The starting design was a 67-residue helical minibinder against the putative phosphoesterase SAMN05192534_11034 from Bacillaceae. All structures and binding effects described here were predicted, not measured.

Target sequence: MKYGIACFPSKPLQDKANRLRKRYDTHYSKIPPHITLKPPYTVEESEWKVKRNHIRTIAAHTPPFPVTAYKVDTFHPKENKIFFKIKQHETLQSLYEALNEDKSQKEKAEFTPHITIGQDLQDDEHFDVLGRLNMKDIHYEETIDRIHWLYQLEDGTWTVYETFLLGKEE

Starting binder: MTDEEKKKIYYEQLRELMSGQGLSEEQLEDNLRFMLQFAAAKGVTLDSSPEAMYEAMKIYVSRILKN

A model of the two together, with the target as the first chain:
């Protein structure tokens, strides 16, 4: 079973992302708008409790942090994705690194927090959409105070297994 | 001519083609990068002729300004 870790933007940013995702994101029906903190990974039954406690501990020691969506960008040609780019923040970076200890220092330094709004477009449409959206000025600020441990169902949809409040031990 | 010198020329050409859009310097820099990626997907790179790049640039601009 695949797991992942993400945080969710507030309703206004989710709605803005979903208006674009309906048209341009092949995963629109599989997962809501989100910022990925740990990409899909497997968890063996014998490790499940340890993995859960690791996430809980990291969340308890991470204060809430601001996120700012400030422009539209792409991962092309490495990945066929268009996204709202999120400004770097030291707390978000530290959270990402703590959740991804198995990644190299180079991979950790290349962390680009984002909310995907389109993917799998043919190149011509990809650049049409990207250029048009980049020309619009956007600015969305909010505070993230929780992270979510997600798992993937057999139909490919993602659902929340557990939510961990940041900066709070429970 | 270095790749950086070519990019400066193409930046000024792109700025001129998009002059009516009120774009910031960051938006113009982003769109130069996107235009170069678009051109590369069609086989036009910084090693191609300036004329080929300008044709790719005009196509890129006309497509993203279309409604």
């Amino acid at each position: 079973m695949k797991y992942g870790i993400a945080c969710f933007p507030s309703k206004p940013l989710q709605d803005k992302a979903n208006r674009l995702r309906k048209r341009y994101d092949t995963h629109y029906s599989k997962i809501p708008p989100h910022i990925t903190l740990k990409p899909p990974y497997t968890v063996e039954e014998s490790e499940w409790k340890v993995k859960r406690n690791h996430i809980r501990t990291i969340a308890a020691h991470t204060p809430p942090f601001p996120v700012t969506a400030y422009k539209v960008d792409t991962f092309h040609p490495k990945e066929n994705k268009i996204f709202f780019k999120i400004k770097q923040h030291e707390t978000l970076q530290s959270l990402y690194e703590a959740l991804n200890e198995d990644k190299s220092q180079k991979e950790k330094a290349e962390f680009t927090p984002h909310i995907t709004i389109g993917q799998d477009l043919q190149d011509d449409e990809h650049f049409d959409v990207l250029g048009r959206l980049n020309m619009k000025d956007i600015h969305y600020e909010e505070t993230i105070d929780r992270i979510h441990w997600l798992y993937q169902l057999e139909d490919g949809t993602w659902t929340v297994y557990e939510t961990f409040l940041l900066g709070k031990e429970e | 001519m270095t790749d950086e010198e070519k990019k400066k020329i193409y930046y000024e050409q792109l700025r001129e083609l998009m002059s009516g859009q009120g774009l910031s310097e960051e938006q113009l820099e982003d769109n130069l990068r996107f235009m170069l990626q678009f051109a590369a997907a069609k086989g036009v790179t910084l090693d191609s002729s300036p004329e080929a790049m300008y044709e790719a640039m005009k196509i890129y601009v006309s497509r993203i300004l279309k409604n």

Residues numbered up to 67 below are the binder's, and all higher numbers are the target's. The binder's second helix supplied most of the interface. Near its start, Glu26 and Asp30 formed salt bridges with Lys71, Arg33 paired with Asp73, and Gln27 and Asn31 made hydrogen bonds around Asn134. Phe34 lay against Asp73, Thr74, Leu130 and Asn134. Farther along, Gln37 and Phe38 met Phe127, and Lys42 paired with Asp124. From the third helix, Arg63 reached Asp128 and Ile64 rested on Gly131, while Met18, Leu23 and Leu65 gathered around Met135.

Each trial mutated the best design so far, called the parent.

## Trial 1: positions 26 and 34

Versus the parent, the variant with tryptophan in place of Glu26 and tyrosine in place of Phe34 was predicted to be a far weaker binder. Trp26 lay against the target's Lys71 but could not replace the salt bridge. Tyr34 added hydrogen bonds to Asp73 and Asn134, while Met18 lost contact with Met135. The missing charge pair was a plausible cost, although this trial could not separate the mutations.

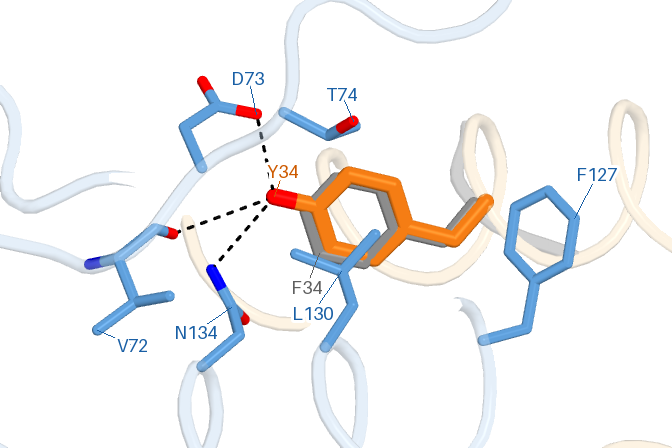
Tyrosine (orange, new) in place of Phe34 (gray, old), with target residues in blue, including Asp73, Thr74, Leu130 and Asn134. Only one of the repeated predictions is pictured each time, with dashes for its possible hydrogen bonds; a bond that most other predictions lack is treated as absent in the text.

## Trial 2: positions 38 and 63

With tryptophan in place of Phe38 and histidine in place of Arg63, the binder was predicted to bind about as before. Trp38 stayed on the target's Phe127 and added a hydrogen bond to Asp124. His63 gave up arginine's salt bridge to Asp128 and only grazed the target. A gain and a loss may have cancelled, and neither mutation was kept.

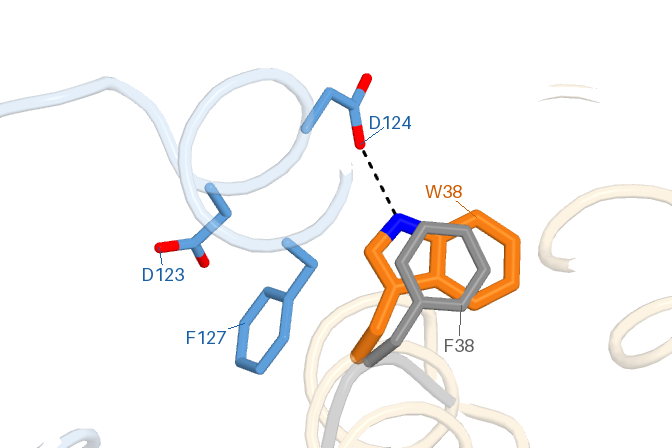
Tryptophan in place of Phe38, beside the target's Asp123, Asp124 and Phe127.

## Trial 3: positions 42 and 64

Modeling suggested that, with serine in place of Lys42 and tyrosine in place of Ile64, the binder lost affinity. The short serine left the target, removing a salt bridge to Asp124. Tyr64 hydrogen-bonded to that aspartate and touched Phe127 and Asp128, instead of sitting on Gly131. Met18, Gln27 and Arg63 also lost contacts, so the new interactions apparently did not repay the disruption.

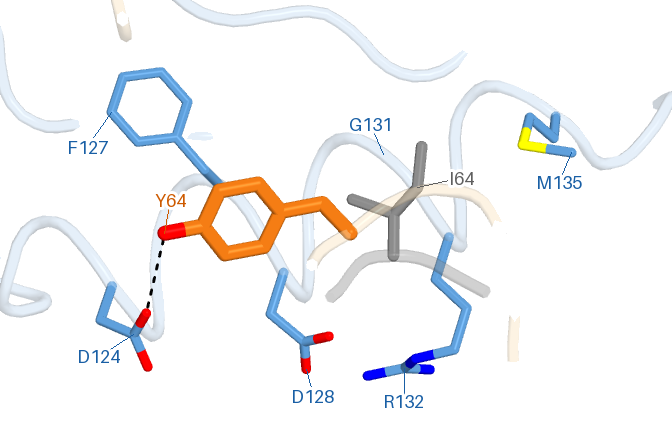
Tyrosine in place of Ile64, near the target's Asp124, Phe127, Asp128 and Gly131.

## Trial 4: positions 26 and 27

Against the parent, the variant with lysine in place of Glu26 and methionine in place of Gln27 was computed to be much the weaker binder. It could not be placed reliably on the target, so only the old contacts offered an explanation. Lysine put a positive charge where glutamate had paired with Lys71, and methionine lacked the amide that had bonded to Asp137 and the backbone of Asn134 and Met135. Either change could have hurt.

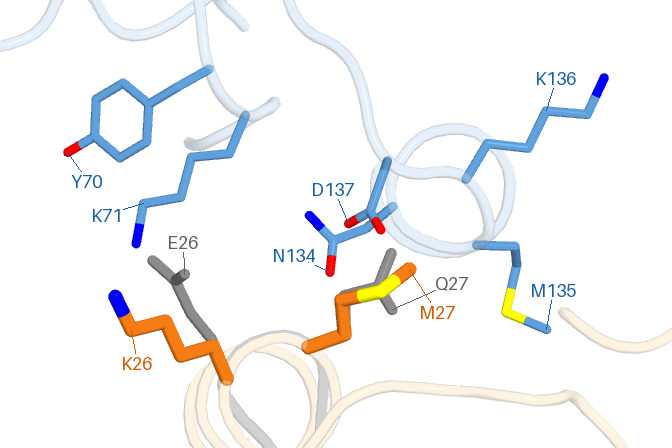
Methionine in place of Gln27 and lysine in place of Glu26, with the target's Lys71, Asn134, Met135 and Asp137.

## Trial 5: position 63

Given histidine in place of Arg63 alone, the binder was expected to bind less readily. The long, positive arginine had lain against the target's Asp124 and Asp128, forming a salt bridge with the latter. Histidine, shorter and mostly neutral, scarcely reached Asp128. This suggested that Trp38 had offset a cost from His63 in trial 2. The starting design remained the parent.

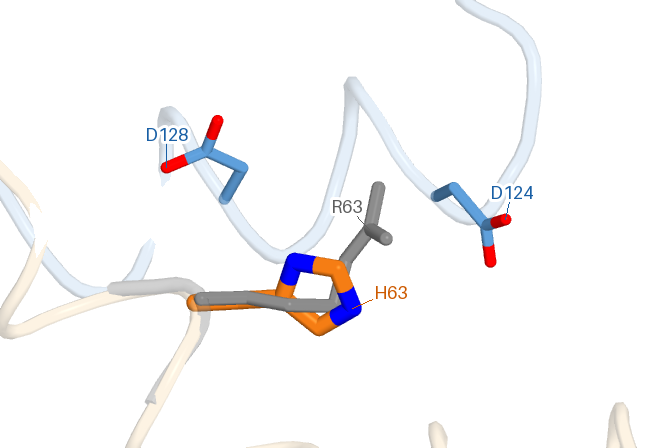
Histidine in place of Arg63, with the target's Asp124 and Asp128.

## Trial 6: positions 38 and 41

Modeling suggested that, with tyrosine in place of Phe38 and arginine in place of Ala41, the binder gained affinity. Alanine had hardly reached the target's Asp123, whereas arginine formed a salt bridge with it and also lay against His76. Tyr38 preserved the contact with Phe127, and Ile64 picked up Met135. The new charge pair was the likeliest explanation, though neither mutation was tested alone. Both were carried forward.

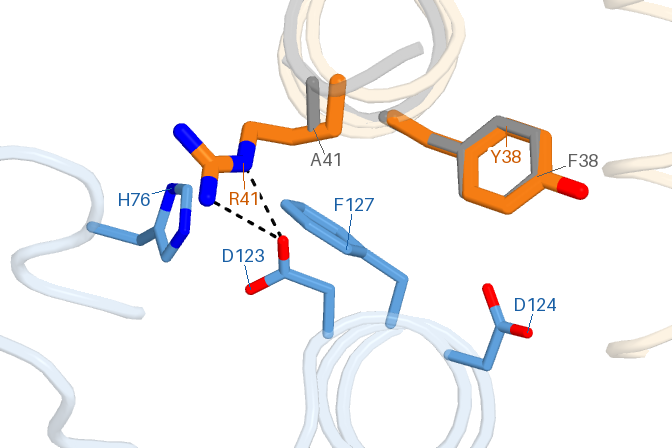
Arginine in place of Ala41 and tyrosine in place of Phe38, near the target's His76, Asp123 and Phe127.

## Trial 7: position 67

Versus the new parent, the variant with tyrosine in place of Asn67 was predicted to be about as good a binder. This last residue of the chain traded a backbone hydrogen bond to the target's Arg132 for packing against the same residue. Chain ends are often mobile, which may explain why the exchange mattered little. It was not kept.

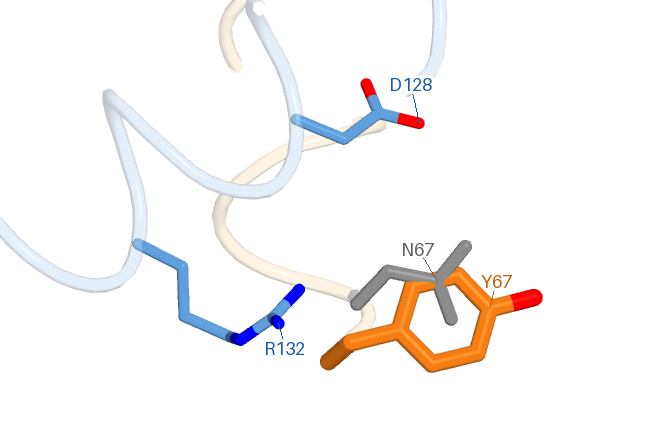
Tyrosine in place of Asn67, beside the target's Asp128 and Arg132.

## Trial 8: position 26

With tyrosine in place of Glu26, the binder was predicted to bind far less readily. The salt bridge to the target's Lys71 disappeared, and tyrosine found no lasting contact. Asp30 also lost its hydrogen bond to Asn134, and Ile64 its contact with Met135. Together with trials 1 and 4, this single mutation pointed to a need for negative charge opposite Lys71.

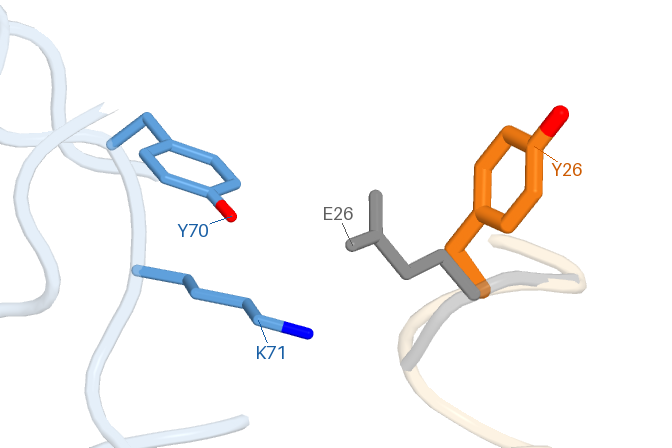
Tyrosine in place of Glu26, with the target's Tyr70 and Lys71.

## Trial 9: position 34

Modeling indicated that, with tyrosine in place of Phe34 alone, the binder lost affinity. The ring still lay against the target's Thr74, Leu130 and Asn134, and it gained hydrogen bonds to Asp73 and Asn134, so the contacts did not explain the loss. One possibility was that stripping water from the hydroxyl cost more than the new bonds returned. Phe34 stayed.

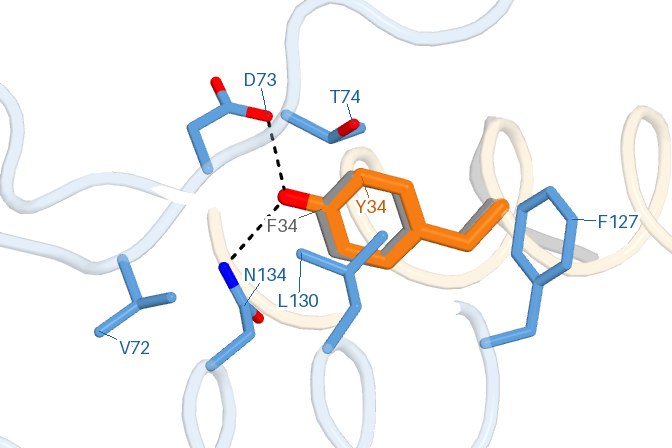
Tyrosine in place of Phe34, among the target's Asp73, Thr74, Leu130 and Asn134.

## Trial 10: positions 31, 37 and 59

Compared with the parent, the variant with glutamine in place of Asn31, leucine in place of Gln37 and glutamate in place of Ile59 was predicted to be the stronger binder. Gln31, longer by a methylene, kept the hydrogen bond to the target's Asn134 and reached the backbone of Gly131 too. Leu37 gave up a bond to the backbone of His76 but offered Phe127 a nonpolar partner, which may have suited the ring better. Position 59 made no lasting target contact before or after. All three mutations were carried forward, with their separate contributions unknown.

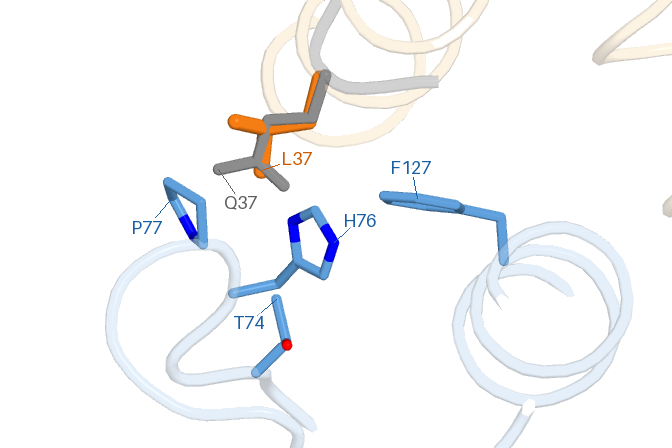
Leucine in place of Gln37, near the target's Thr74, His76, Pro77 and Phe127.

## Trial 11: position 38

Given tryptophan in place of Tyr38, the binder was expected to bind more readily. The indole kept the aromatic contact with the target's Phe127 and, with its ring NH available as a donor, added a hydrogen bond to Asp124. Arg63 gained a salt bridge to the same aspartate, while Asp30 lost some packing against Lys71. The result supported the benefit inferred from trials 2 and 5, and this variant became the parent.

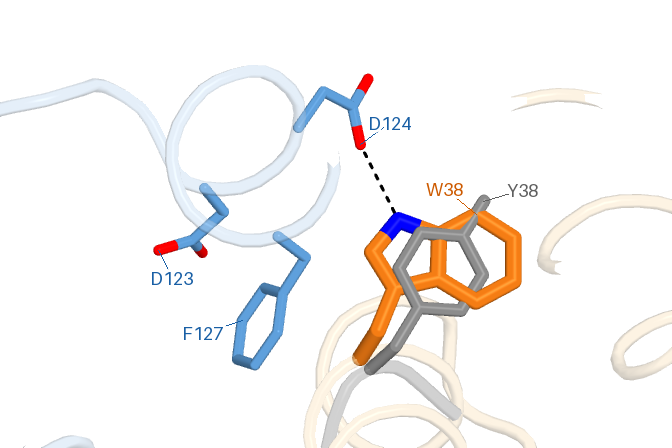
Tryptophan in place of Tyr38, beside the target's Asp123, Asp124 and Phe127.

## Trial 12: positions 31 and 34

Modeling suggested that, with arginine in place of both Gln31 and Phe34, the binder lost a great deal of affinity. No dependable bound structure emerged. In the parent, Gln31 had bonded to the target's Gly131 and Asn134, and Phe34 had covered the patch around Leu130. Two long, charged side chains were probably hard to accommodate in the middle of the interface.

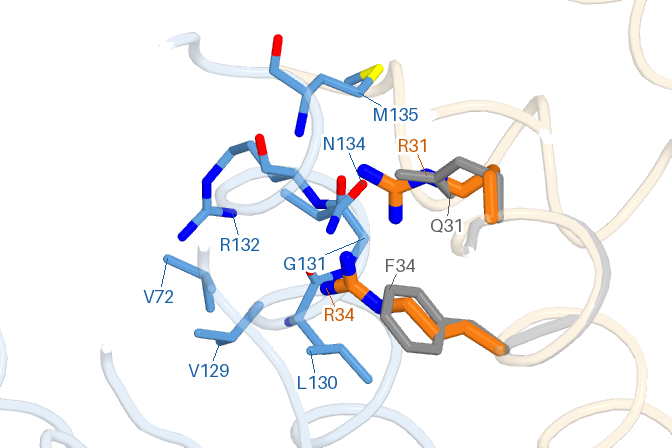
Arginine in place of Phe34 and Gln31, overlaid on the parent's pose, with the target's Leu130, Gly131 and Asn134.

## Trial 13: positions 31 and 37

Versus the parent, the variant with asparagine in place of Gln31 and glutamine in place of Leu37 was predicted to be the weaker binder. Restoring these starting residues recovered the hydrogen bond to the target's His76 backbone but lost the one to Gly131, and extra packing by Glu26 and Gln27 did not compensate. Because Glu59 remained, the comparison supported the value of Gln31 and Leu37 as a pair, without showing which mattered more.

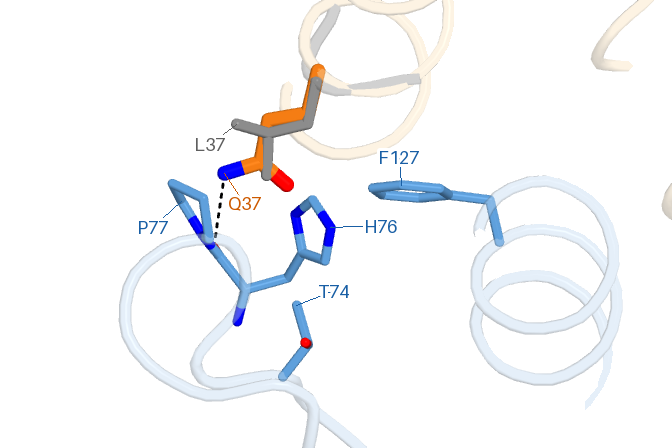
Glutamine in place of Leu37, near the target's Thr74, His76, Pro77 and Phe127.

## Trial 14: positions 18, 34 and 64

With tryptophan in place of Met18 and leucine in place of both Phe34 and Ile64, the binder was predicted to bind far less readily. Trp18 still met the target's Met135, and Leu64 touched Asp128 as well as Gly131. Leu34, however, no longer reached Asp73 or Thr74. Hydrogen bonds from Trp38 to Asp124 and from Gln27 to the Asn134 backbone also vanished. An underfilled site at position 34 was a reasonable suspect, though the other mutations may have contributed.

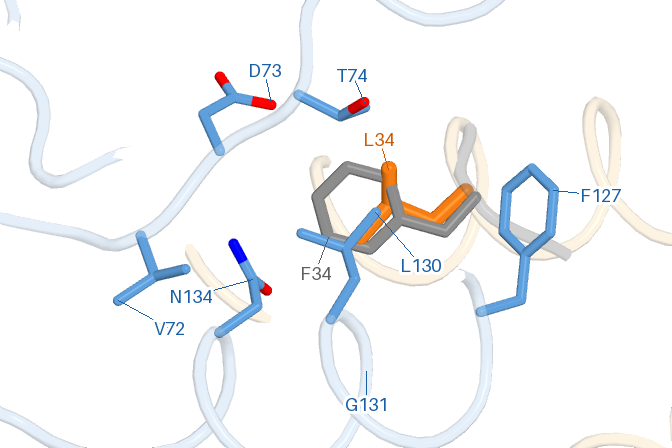
Leucine in place of Phe34, among the target's Asp73, Thr74, Leu130 and Asn134.

## Trial 15: positions 23, 31 and 34

Modeling indicated that, with arginine in place of Leu23, serine in place of Gln31 and proline in place of Phe34, the binder's affinity fell sharply. Its placement was too uncertain for new contacts to be read. Proline removed the aromatic ring and, lacking a backbone NH, may have distorted the second helix. Serine was probably too short to span the target's Gly131 and Asn134, and arginine brought charge to a position that had leaned on nonpolar Met135.

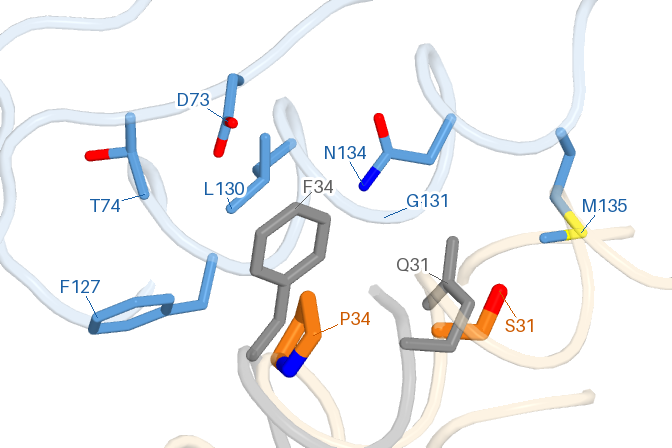
Proline in place of Phe34 and serine in place of Gln31, with the target's Thr74, Leu130, Gly131 and Asn134.

## Trial 16: position 27

Against the parent, the variant with lysine in place of Gln27 was predicted to be a roughly equal binder. Glutamine had hydrogen-bonded to the target's Asp137 and the backbone of Asn134 and Met135. Lysine instead lay along Met135, bonded to the backbone of Lys136 and formed a salt bridge with Asp137. One polar network seemed to substitute for the other, and Gln27 was retained.

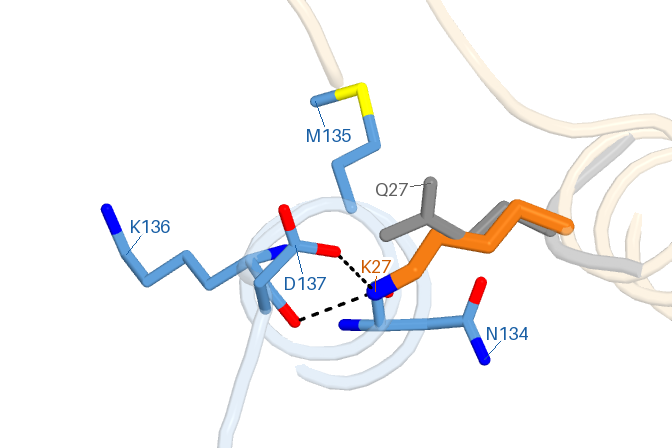
Lysine in place of Gln27, beside the target's Asn134, Met135, Lys136 and Asp137.

## The final design and what the target favored

The best design came from trial 11 and was predicted to bind far better than the start. It carried glutamine in place of Asn31, leucine in place of Gln37, tryptophan in place of Phe38, arginine in place of Ala41 and glutamate in place of Ile59.

Final binder: MTDEEKKKIYYEQLRELMSGQGLSEEQLEDQLRFMLLWAARKGVTLDSSPEAMYEAMKEYVSRILKN

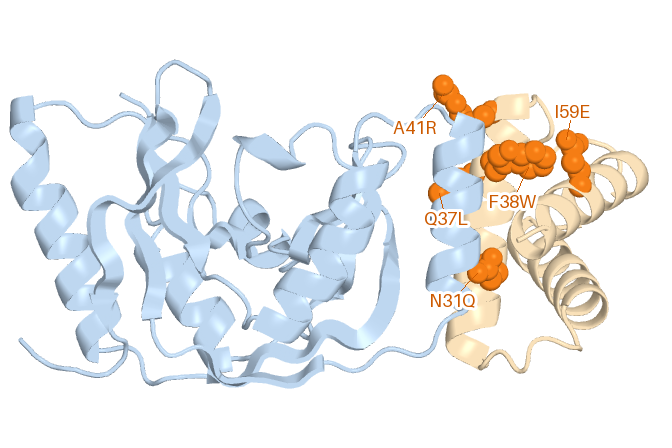
The whole final complex, with the target pale blue, the binder pale orange and the side chains that differ from the start as orange spheres.

The predictions favored a nonpolar center on the binder's second helix: phenylalanine at 34 against the target's Thr74 and Leu130, with leucine at 37 and tryptophan at 38 on Phe127, the tryptophan also bonding to Asp124. Beside this center they favored long hydrogen-bond donors, with glutamine at 31 reaching Gly131 and Asn134, and either glutamine or lysine at 27 reaching Asp137. At the edges they favored complementary charges, namely glutamate at 26 opposite Lys71, and Arg41, Lys42 and Arg63 opposite Asp123, Asp124 and Asp128. The evidence for positions 31, 37, 41 and 42 came only from combined mutations, and Glu59 had no evident interface role.

The changes to avoid, by these predictions, were removing the charge at 26 or 63 and replacing Phe34, where even an added hydroxyl lowered the computed affinity despite making new hydrogen bonds.